# Mutations in a minibinder against a bacterial aminotransferase domain protein

The starting design was a 71-residue minibinder with four helices, and it could not be placed reliably on its target, a bacterial aminotransferase class I/class II large domain-containing protein. All structures and outcomes here were computed, so every judgment of binding describes a predicted interface that no experiment has checked.

Target sequence: MQREKVSKELKSLPLQVWRSAANFILFKPLETVDMSGNDLWKALFNDSVLVRDCSNWPNLTDCLRATIGTEQENNSFIDSLKAILG

Starting binder sequence: MSEEVKREVKEIAKRVVARAKEKYGFSEEKARSFLKWIIEESGVRESELKEILKKLAEPKFLELQVRRFLQ

This is the structural model for those sequences.
Amino acid sequence: MQREKVSKELKSLPLQVWRSAANFILFKPLETVDMSGNDLWKALFNDSVLVRDCSNWPNLTDCLRATIGTEQENNSFIDSLKAILG
Amino acid sequence: MSEEVKREVKEIAKRVVARAKEKYGFSEEKARSFLKWIIEESGVRESELKEILKKLAEPKFLELQVRRFLQ
């Protein structure tokens, strides 16, 4: 399934990933990454990938949320993350 | 947000609405709903609103988001 594939791919990157039964994945950069969650959001945005910046919520500092879409959308998201964090 | 940035945001938002109507046949109401949906789905801060709207003015990015909105 796309959710499990995307989750597996994100876990191979320097991200903290929370599993979800819903149609989204919550994640944030590990402390070893010299980027805030908003920095990562901007980098994804500049690569034309739009995720949700969740950092306005208590206890979700630096957290982003990606909606699981079509395979093509998910692949573009993963490819962008690999290019940014690589 | 400064008053200058607020004015710029309004100008760019008008352009995005106009392009959605012209290029994709959206009604005024549908174009405004699309814009609201993007802002809500992205969770952007007020300071980032200008940047999202400028990106939506790019034809390729606008098309990608319109496709997501219609699905």

Each mutant was made from, and compared with, the best design up to that point, called the reference.

1. R68Y replaced an arginine in the binder's fourth helix with tyrosine. Arg68 had no assignable contacts in the unplaced starting design. The mutation was predicted to be damaging. The mutant also lacked a dependable placement, leaving no contacts to explain the result.

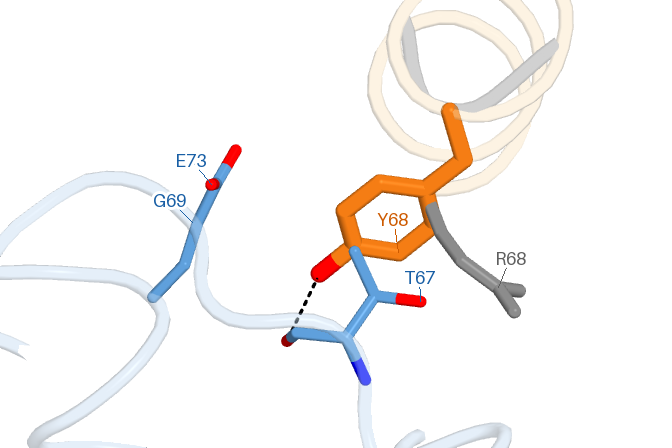
R68Y, with the old binder laid onto the new pose, showing the old side chain in gray, the new one in orange and target Thr67, Gly69 and Glu73 in blue. Dashes in these pictures mark polar contacts in a single prediction; the text follows the consensus of the predictions, so the two can differ.

2. K55V exchanged binder Lys55, a third-helix residue with no known partners at this stage, for a short, branched valine. The prediction was that this would be damaging. The binder still had no settled position; valine's poor fit in helices is one possible reason for the decline.

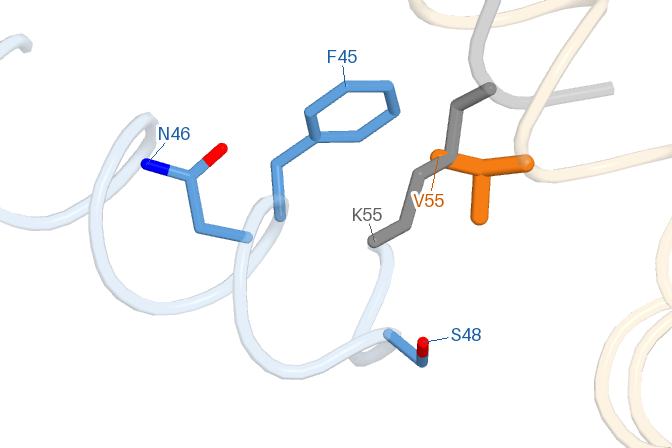
K55V beside target Phe45, Asn46 and Ser48.

3. V44P put proline into the loop between the binder's second and third helices, where the contacts of Val44 were unknown. It was predicted to be strongly advantageous and became the reference. The binder now took up a defined position, although Pro44 itself made no consistent contact with the target. Proline restricts the backbone, so it may have held the loop in a shape that suited the target.

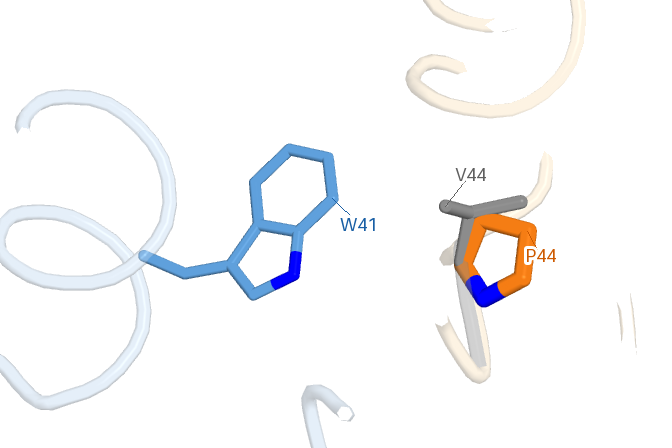
V44P with target Trp41.

4. G43R added a long, positive side chain at binder Gly43, a loop residue that grazed target Arg52 and Asp53. This mutation was predicted to be damaging and was dropped. Arg43 lay against target Arg52, and the backbone hydrogen bond between binder Glu40 and that arginine disappeared. Repulsion between the two positive charges probably outweighed the added packing.

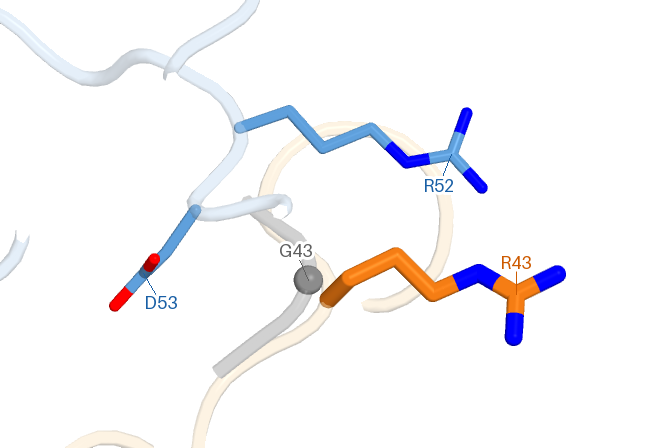
G43R with target Arg52 and Asp53.

5. R68N shortened and neutralized binder Arg68, which in the reference brushed target Leu50 and Glu73. The predicted effect was severely damaging, and the binder lost its defined position. Arginine may have offered useful reach and a positive charge near Glu73, though such light contact hardly accounted for so large a loss.

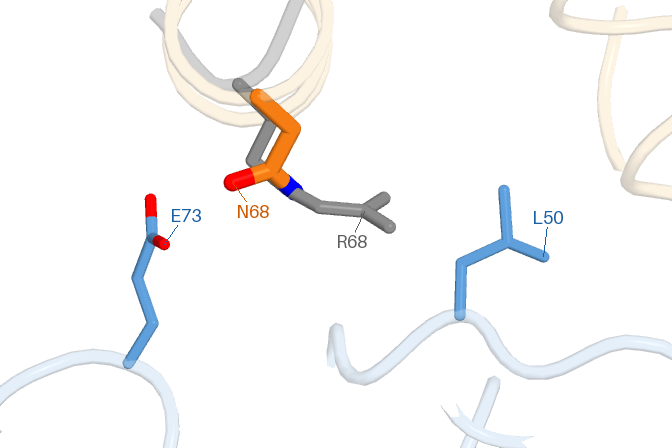
R68N near target Leu50 and Glu73.

6. E41D, S42D and Q65G came together. In the binder's second helix, Glu41 hydrogen-bonded to target Thr67, while Ser42 rested on target Leu50 and shared a backbone-to-backbone hydrogen bond with Asp53. Binder Gln65, in the fourth helix, skimmed target Ser48 and Leu50. The combination was predicted to be highly damaging, and no reliable complex emerged. A new negative charge near Asp53, shorter reach at position 41 or a helix loosened by glycine could each have contributed.

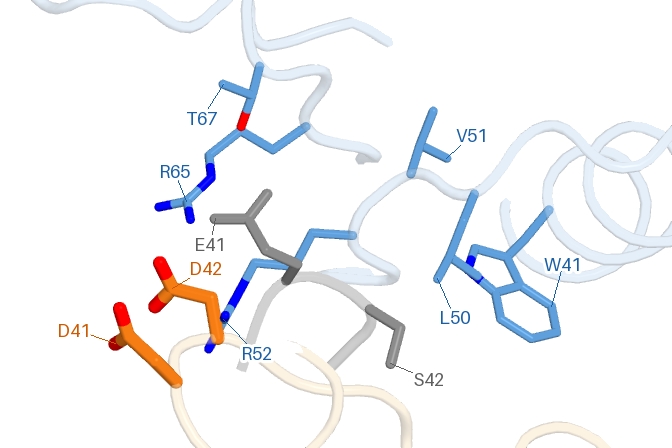
S42D and E41D, with the mutant laid onto the earlier design's pose, among target Trp41, Leu50, Val51, Arg52, Arg65 and Thr67.

7. R68W placed tryptophan where binder Arg68 lightly met target Leu50 and Glu73. It was predicted to be severely damaging, with the binder's placement becoming uncertain. Tyrosine, asparagine and tryptophan differ widely in size but all lack a positive charge, which suggests that arginine's charge or flexibility mattered.

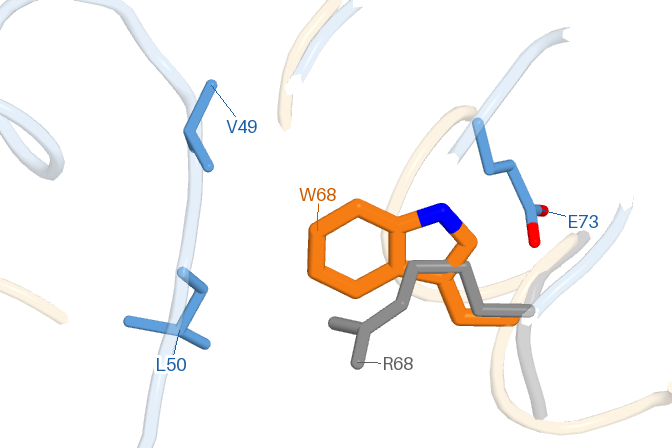
R68W, with the mutant laid onto the earlier design's pose, beside target Val49, Leu50 and Glu73.

8. E48Q swapped an acid for its amide in the binder's third helix. Glu48 hydrogen-bonded to target Asn38 and lay against Trp41, but also sat close to the target's negatively charged Asp53. The swap was predicted to be advantageous and was carried forward. Gln48 stayed against Trp41 and hydrogen-bonded to Asp53, probably turning a repulsion into an attraction. The gain came even though binder Ser42 lost its backbone bond to Asp53 and binder Arg45 no longer leaned on Asn38.

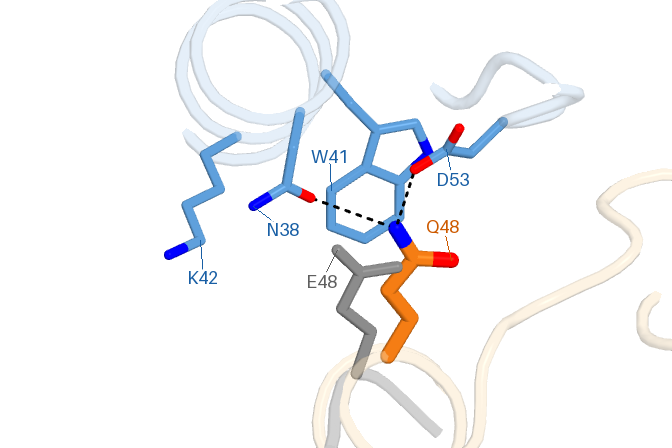
E48Q among target Asn38, Trp41, Lys42 and Asp53.

9. E41W, G43Y and E51F introduced three aromatic side chains. Binder Glu41 had touched and hydrogen-bonded to target Thr67, Gly43 had grazed target Arg52 and Asp53, and Glu51 in the third helix had rested on target Phe45. Together they were predicted to be very damaging. The mutant could not be placed with confidence, perhaps because the rings crowded the interface or removed useful polar groups.

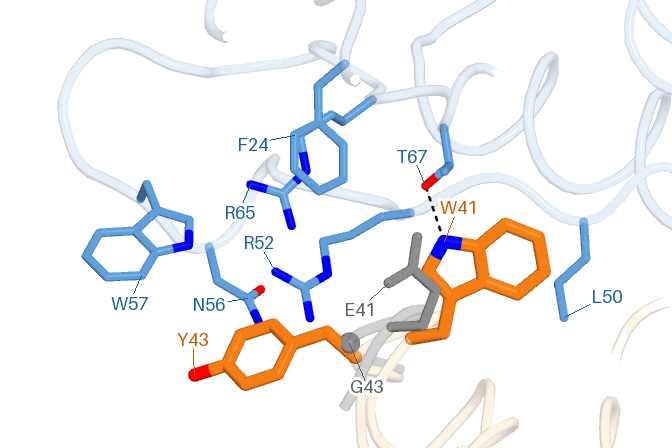
E41W and G43Y with target Phe24, Leu50, Arg52, Asn56, Trp57, Arg65 and Thr67.

10. I52F, K54L and F61L altered the binder's third and fourth helices. Ile52 sat against target Trp41, Phe45 and Leu50, Phe61 against target Ser48 and Leu50, and Lys54 had no lasting partner. The set was predicted to be damaging. Phe52 and Leu61 kept the same neighbors, and Leu54 remained unengaged. Binder Ser42 gained hydrogen bonds to target Trp41 and Val51 but left Leu50, and the bonds from binder Glu41 to Thr67 and Gln48 to Asp53 were lost. Redistributing hydrophobic bulk may have shifted how the binder sat.

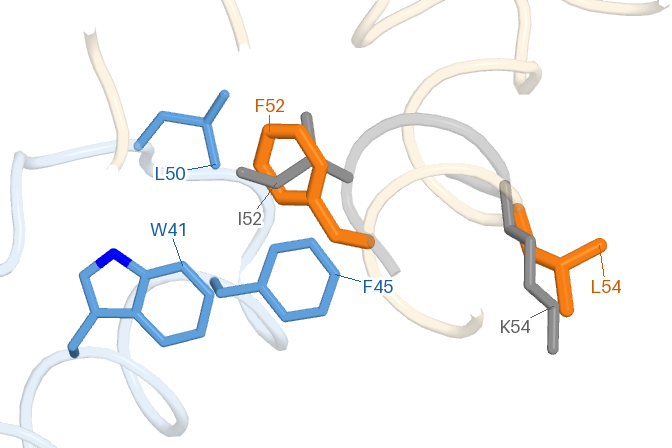
I52F and K54L with target Trp41, Phe45 and Leu50.

11. I52L changed only the branching of binder Ile52, which contacted target Trp41, Phe45 and Leu50. This mutant, predicted to be advantageous, became the reference. Leu52 itself packed only against Leu50, but binder Pro44 settled onto target Trp41, and binder Ser42 made backbone hydrogen bonds with Trp41 and Asp53. Binder Gln48 lost its bond to Asp53. Leucine's shape probably let the nearby loop seat more closely.

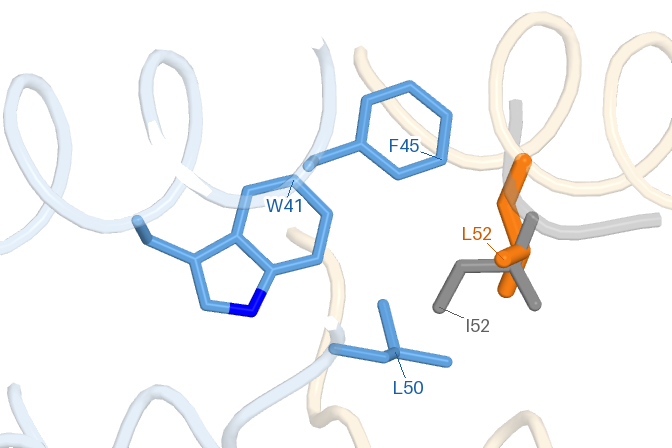
I52L with target Trp41, Phe45 and Leu50.

12. F61Y added a hydroxyl to binder Phe61, whose ring lay against target Phe45, Ser48 and Leu50. The addition was predicted to be severely damaging, and no dependable placement remained. A likely explanation is that this largely nonpolar patch had no room or hydrogen-bond partner for the hydroxyl.

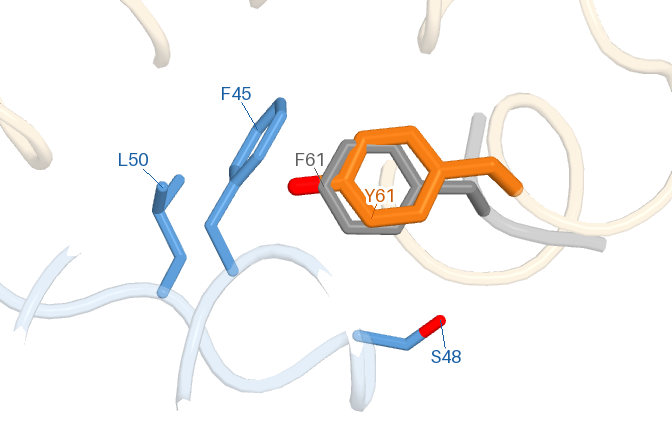
F61Y beside target Phe45, Ser48 and Leu50.

13. K54L, this time alone, replaced a third-helix binder lysine that had no regular contact with the target. It was predicted to be tolerated, and the reference stayed as it was. Leu54 was likewise unengaged, and a new salt bridge between binder Glu51 and target Lys42 brought no clear benefit. The loss in mutant 10 therefore more likely came from I52F, F61L or both.

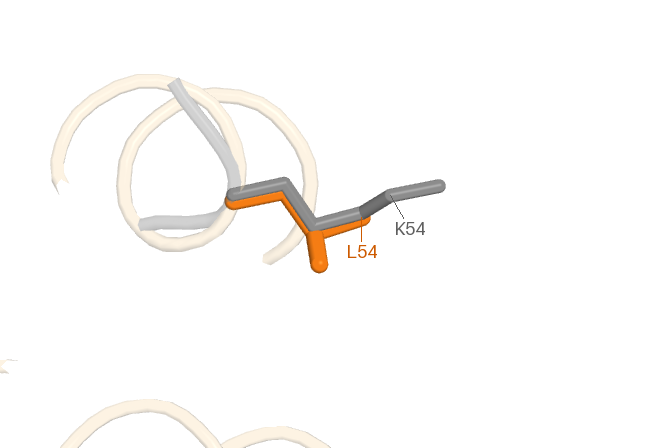
K54L, with no target residue close enough to be drawn.

14. R19M put methionine in place of Arg19, a residue of the binder's first helix without a persistent target contact. The predicted effect was neutral, and the mutation was not kept. Met19 found no partner either, consistent with a position outside the interface.

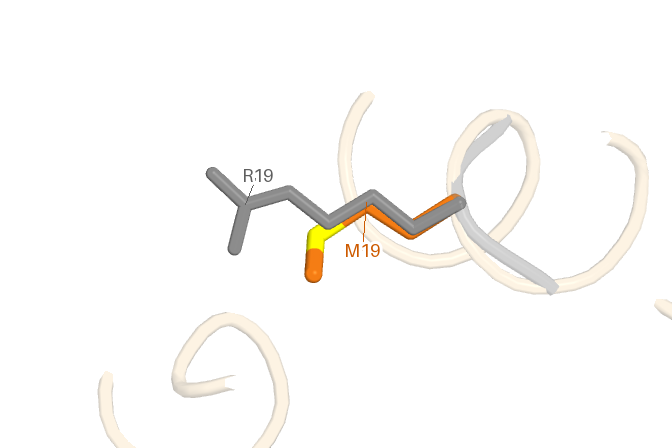
R19M, with no target residue within drawing range.

15. E40Q, E41T and Q48S changed both sides of the binder's loop. Glu40 had a backbone hydrogen bond to target Arg52, and Glu41 lightly met target Val51, Arg52, Arg65 and Thr67. Gln48 hydrogen-bonded to target Asn38 and lay on Trp41. The trio was predicted to be damaging. Gln40 only brushed Arg52, Thr41 no longer reached Arg65 or Thr67, and Ser48 kept Trp41 but lost the bond to Asn38. Binder Leu52 gained contact with target Phe45, apparently too little to offset the lost polar interactions.

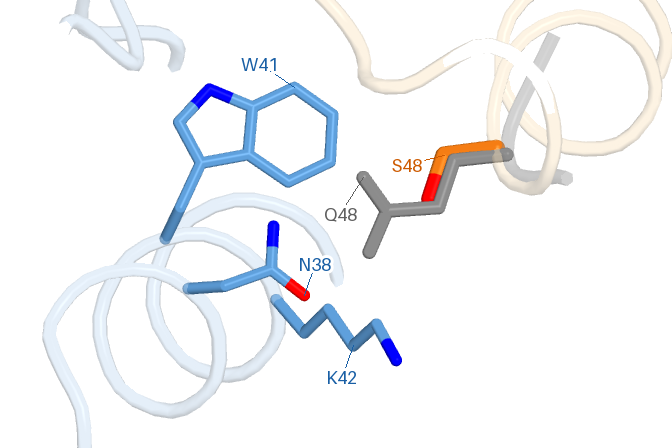
Q48S with target Asn38, Trp41 and Lys42.

16. S42T, R45P and L64R were combined. Binder Ser42 rested on target Leu50 and made backbone hydrogen bonds with Trp41 and Asp53. In the binder's loop, Arg45 leaned on target Asn38, formed a salt bridge with Asp53 and hydrogen-bonded to Ser55, while fourth-helix Leu64 grazed target Ser48. The mutant was predicted to be highly damaging to the interface and had no reliable position. Distortion around the loop was plausible, but the three effects could not be separated.

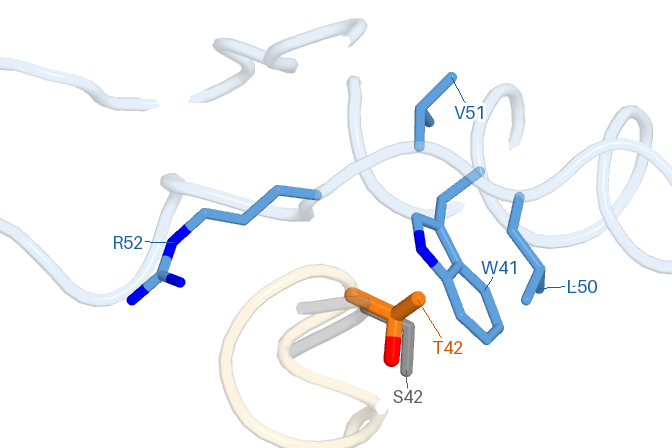
S42T among target Trp41, Leu50, Val51 and Arg52.

17. R45P alone removed the binder arginine that engaged target Asn38, Asp53 and Ser55. It too was predicted to be severely damaging. Pro45 made only faint contact with Asn38 and Asp53, and new packing between binder Gln48 and target Lys42 did not compensate. Lost side-chain interactions, a constrained backbone or both were probably responsible, and could have sufficed to explain mutant 16.

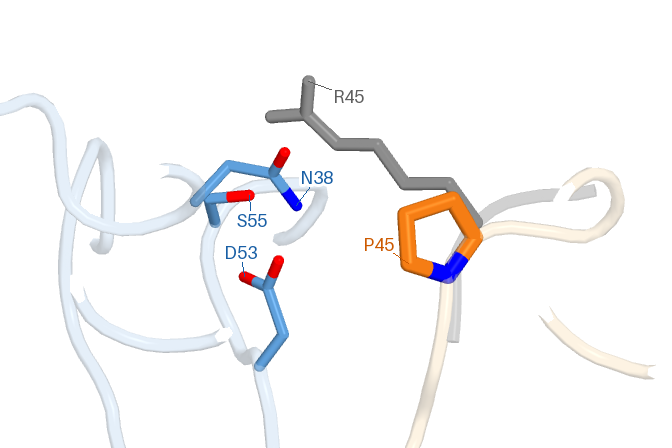
R45P with target Asn38, Asp53 and Ser55.

18. R67N replaced Arg67 in the binder's fourth helix, which had no stable partner on the target. The change was predicted to be tolerated and was not carried forward. Asn67 also made no lasting contact. The contrast with R68N suggests that the location of the arginine mattered more than the binder's net charge.

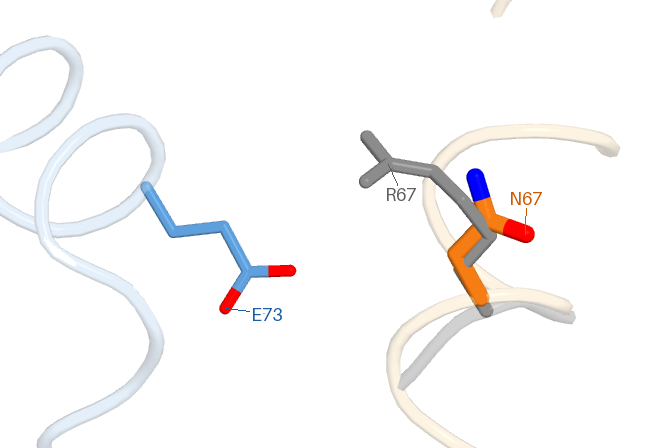
R67N with target Glu73.

19. K23E in the binder's first helix came with L35I and I38V in its second. Of the old residues, only Ile38 consistently touched the target, at Leu50. The combination was predicted to be advantageous and was kept. Glu23 and Ile35 made no regular contacts, Val38 only skimmed Leu50, and binder Leu52 gained packing against target Phe45, while binder Arg45 lost its salt bridge to Asp53. The helices may have repacked favorably, but no single mutation could be credited.

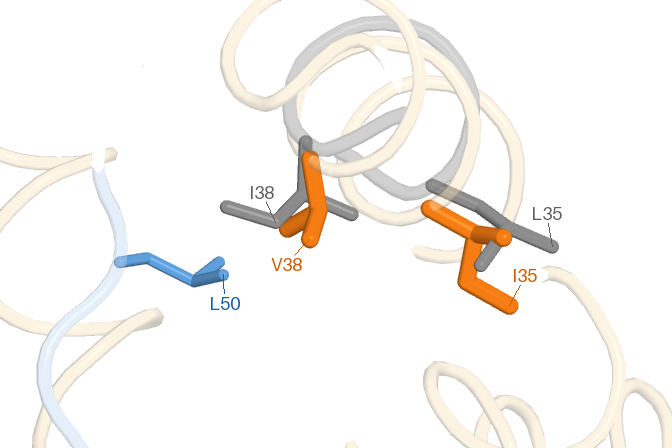
I38V and L35I with target Leu50.

Mutant 19 was the best design overall, carrying K23E, L35I, I38V, V44P, E48Q and I52L. Its interface was predicted with confidence and to be far better than that of the starting design.

Final binder sequence: MSEEVKREVKEIAKRVVARAKEEYGFSEEKARSFIKWVIEESGPRESQLKELLKKLAEPKFLELQVRRFLQ

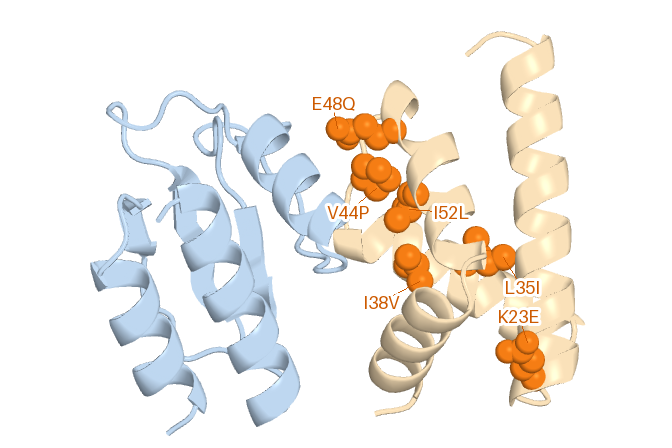
The whole final complex, with the target pale blue, the binder pale orange and the side chains that differ from the start as orange spheres.

The predictions favored a binder that covered target Trp41, Phe45 and Leu50 with closely fitting side chains. Leucine at binder position 52 and phenylalanine at 61 lay over Phe45 and Leu50. Binder Glu51 and Lys55 also packed against Phe45, with the lysine hydrogen-bonding to target Ser48. Target Trp41 was met by proline at 44 and a neutral glutamine at 48, which also bonded to target Asn38. A small serine at 42 paired its backbone with target Asp53, glutamate at 41 formed a salt bridge with target Arg65, and arginine at 45 rested on Asn38. Glycine at 43 and arginine at 68 were worth keeping despite their light contacts.

The predictions disfavored like charges beside target Arg52 or Asp53, a hydroxyl on the ring at binder position 61, proline at 45 and uncharged replacements at 68. Valine at 55 also fared poorly, though only the starting design was tested with it. Extra aromatic bulk at 41, 43, 51 or 52 and shorter side chains at 41 or 48 looked unfavorable too, but that evidence came only from combined mutations.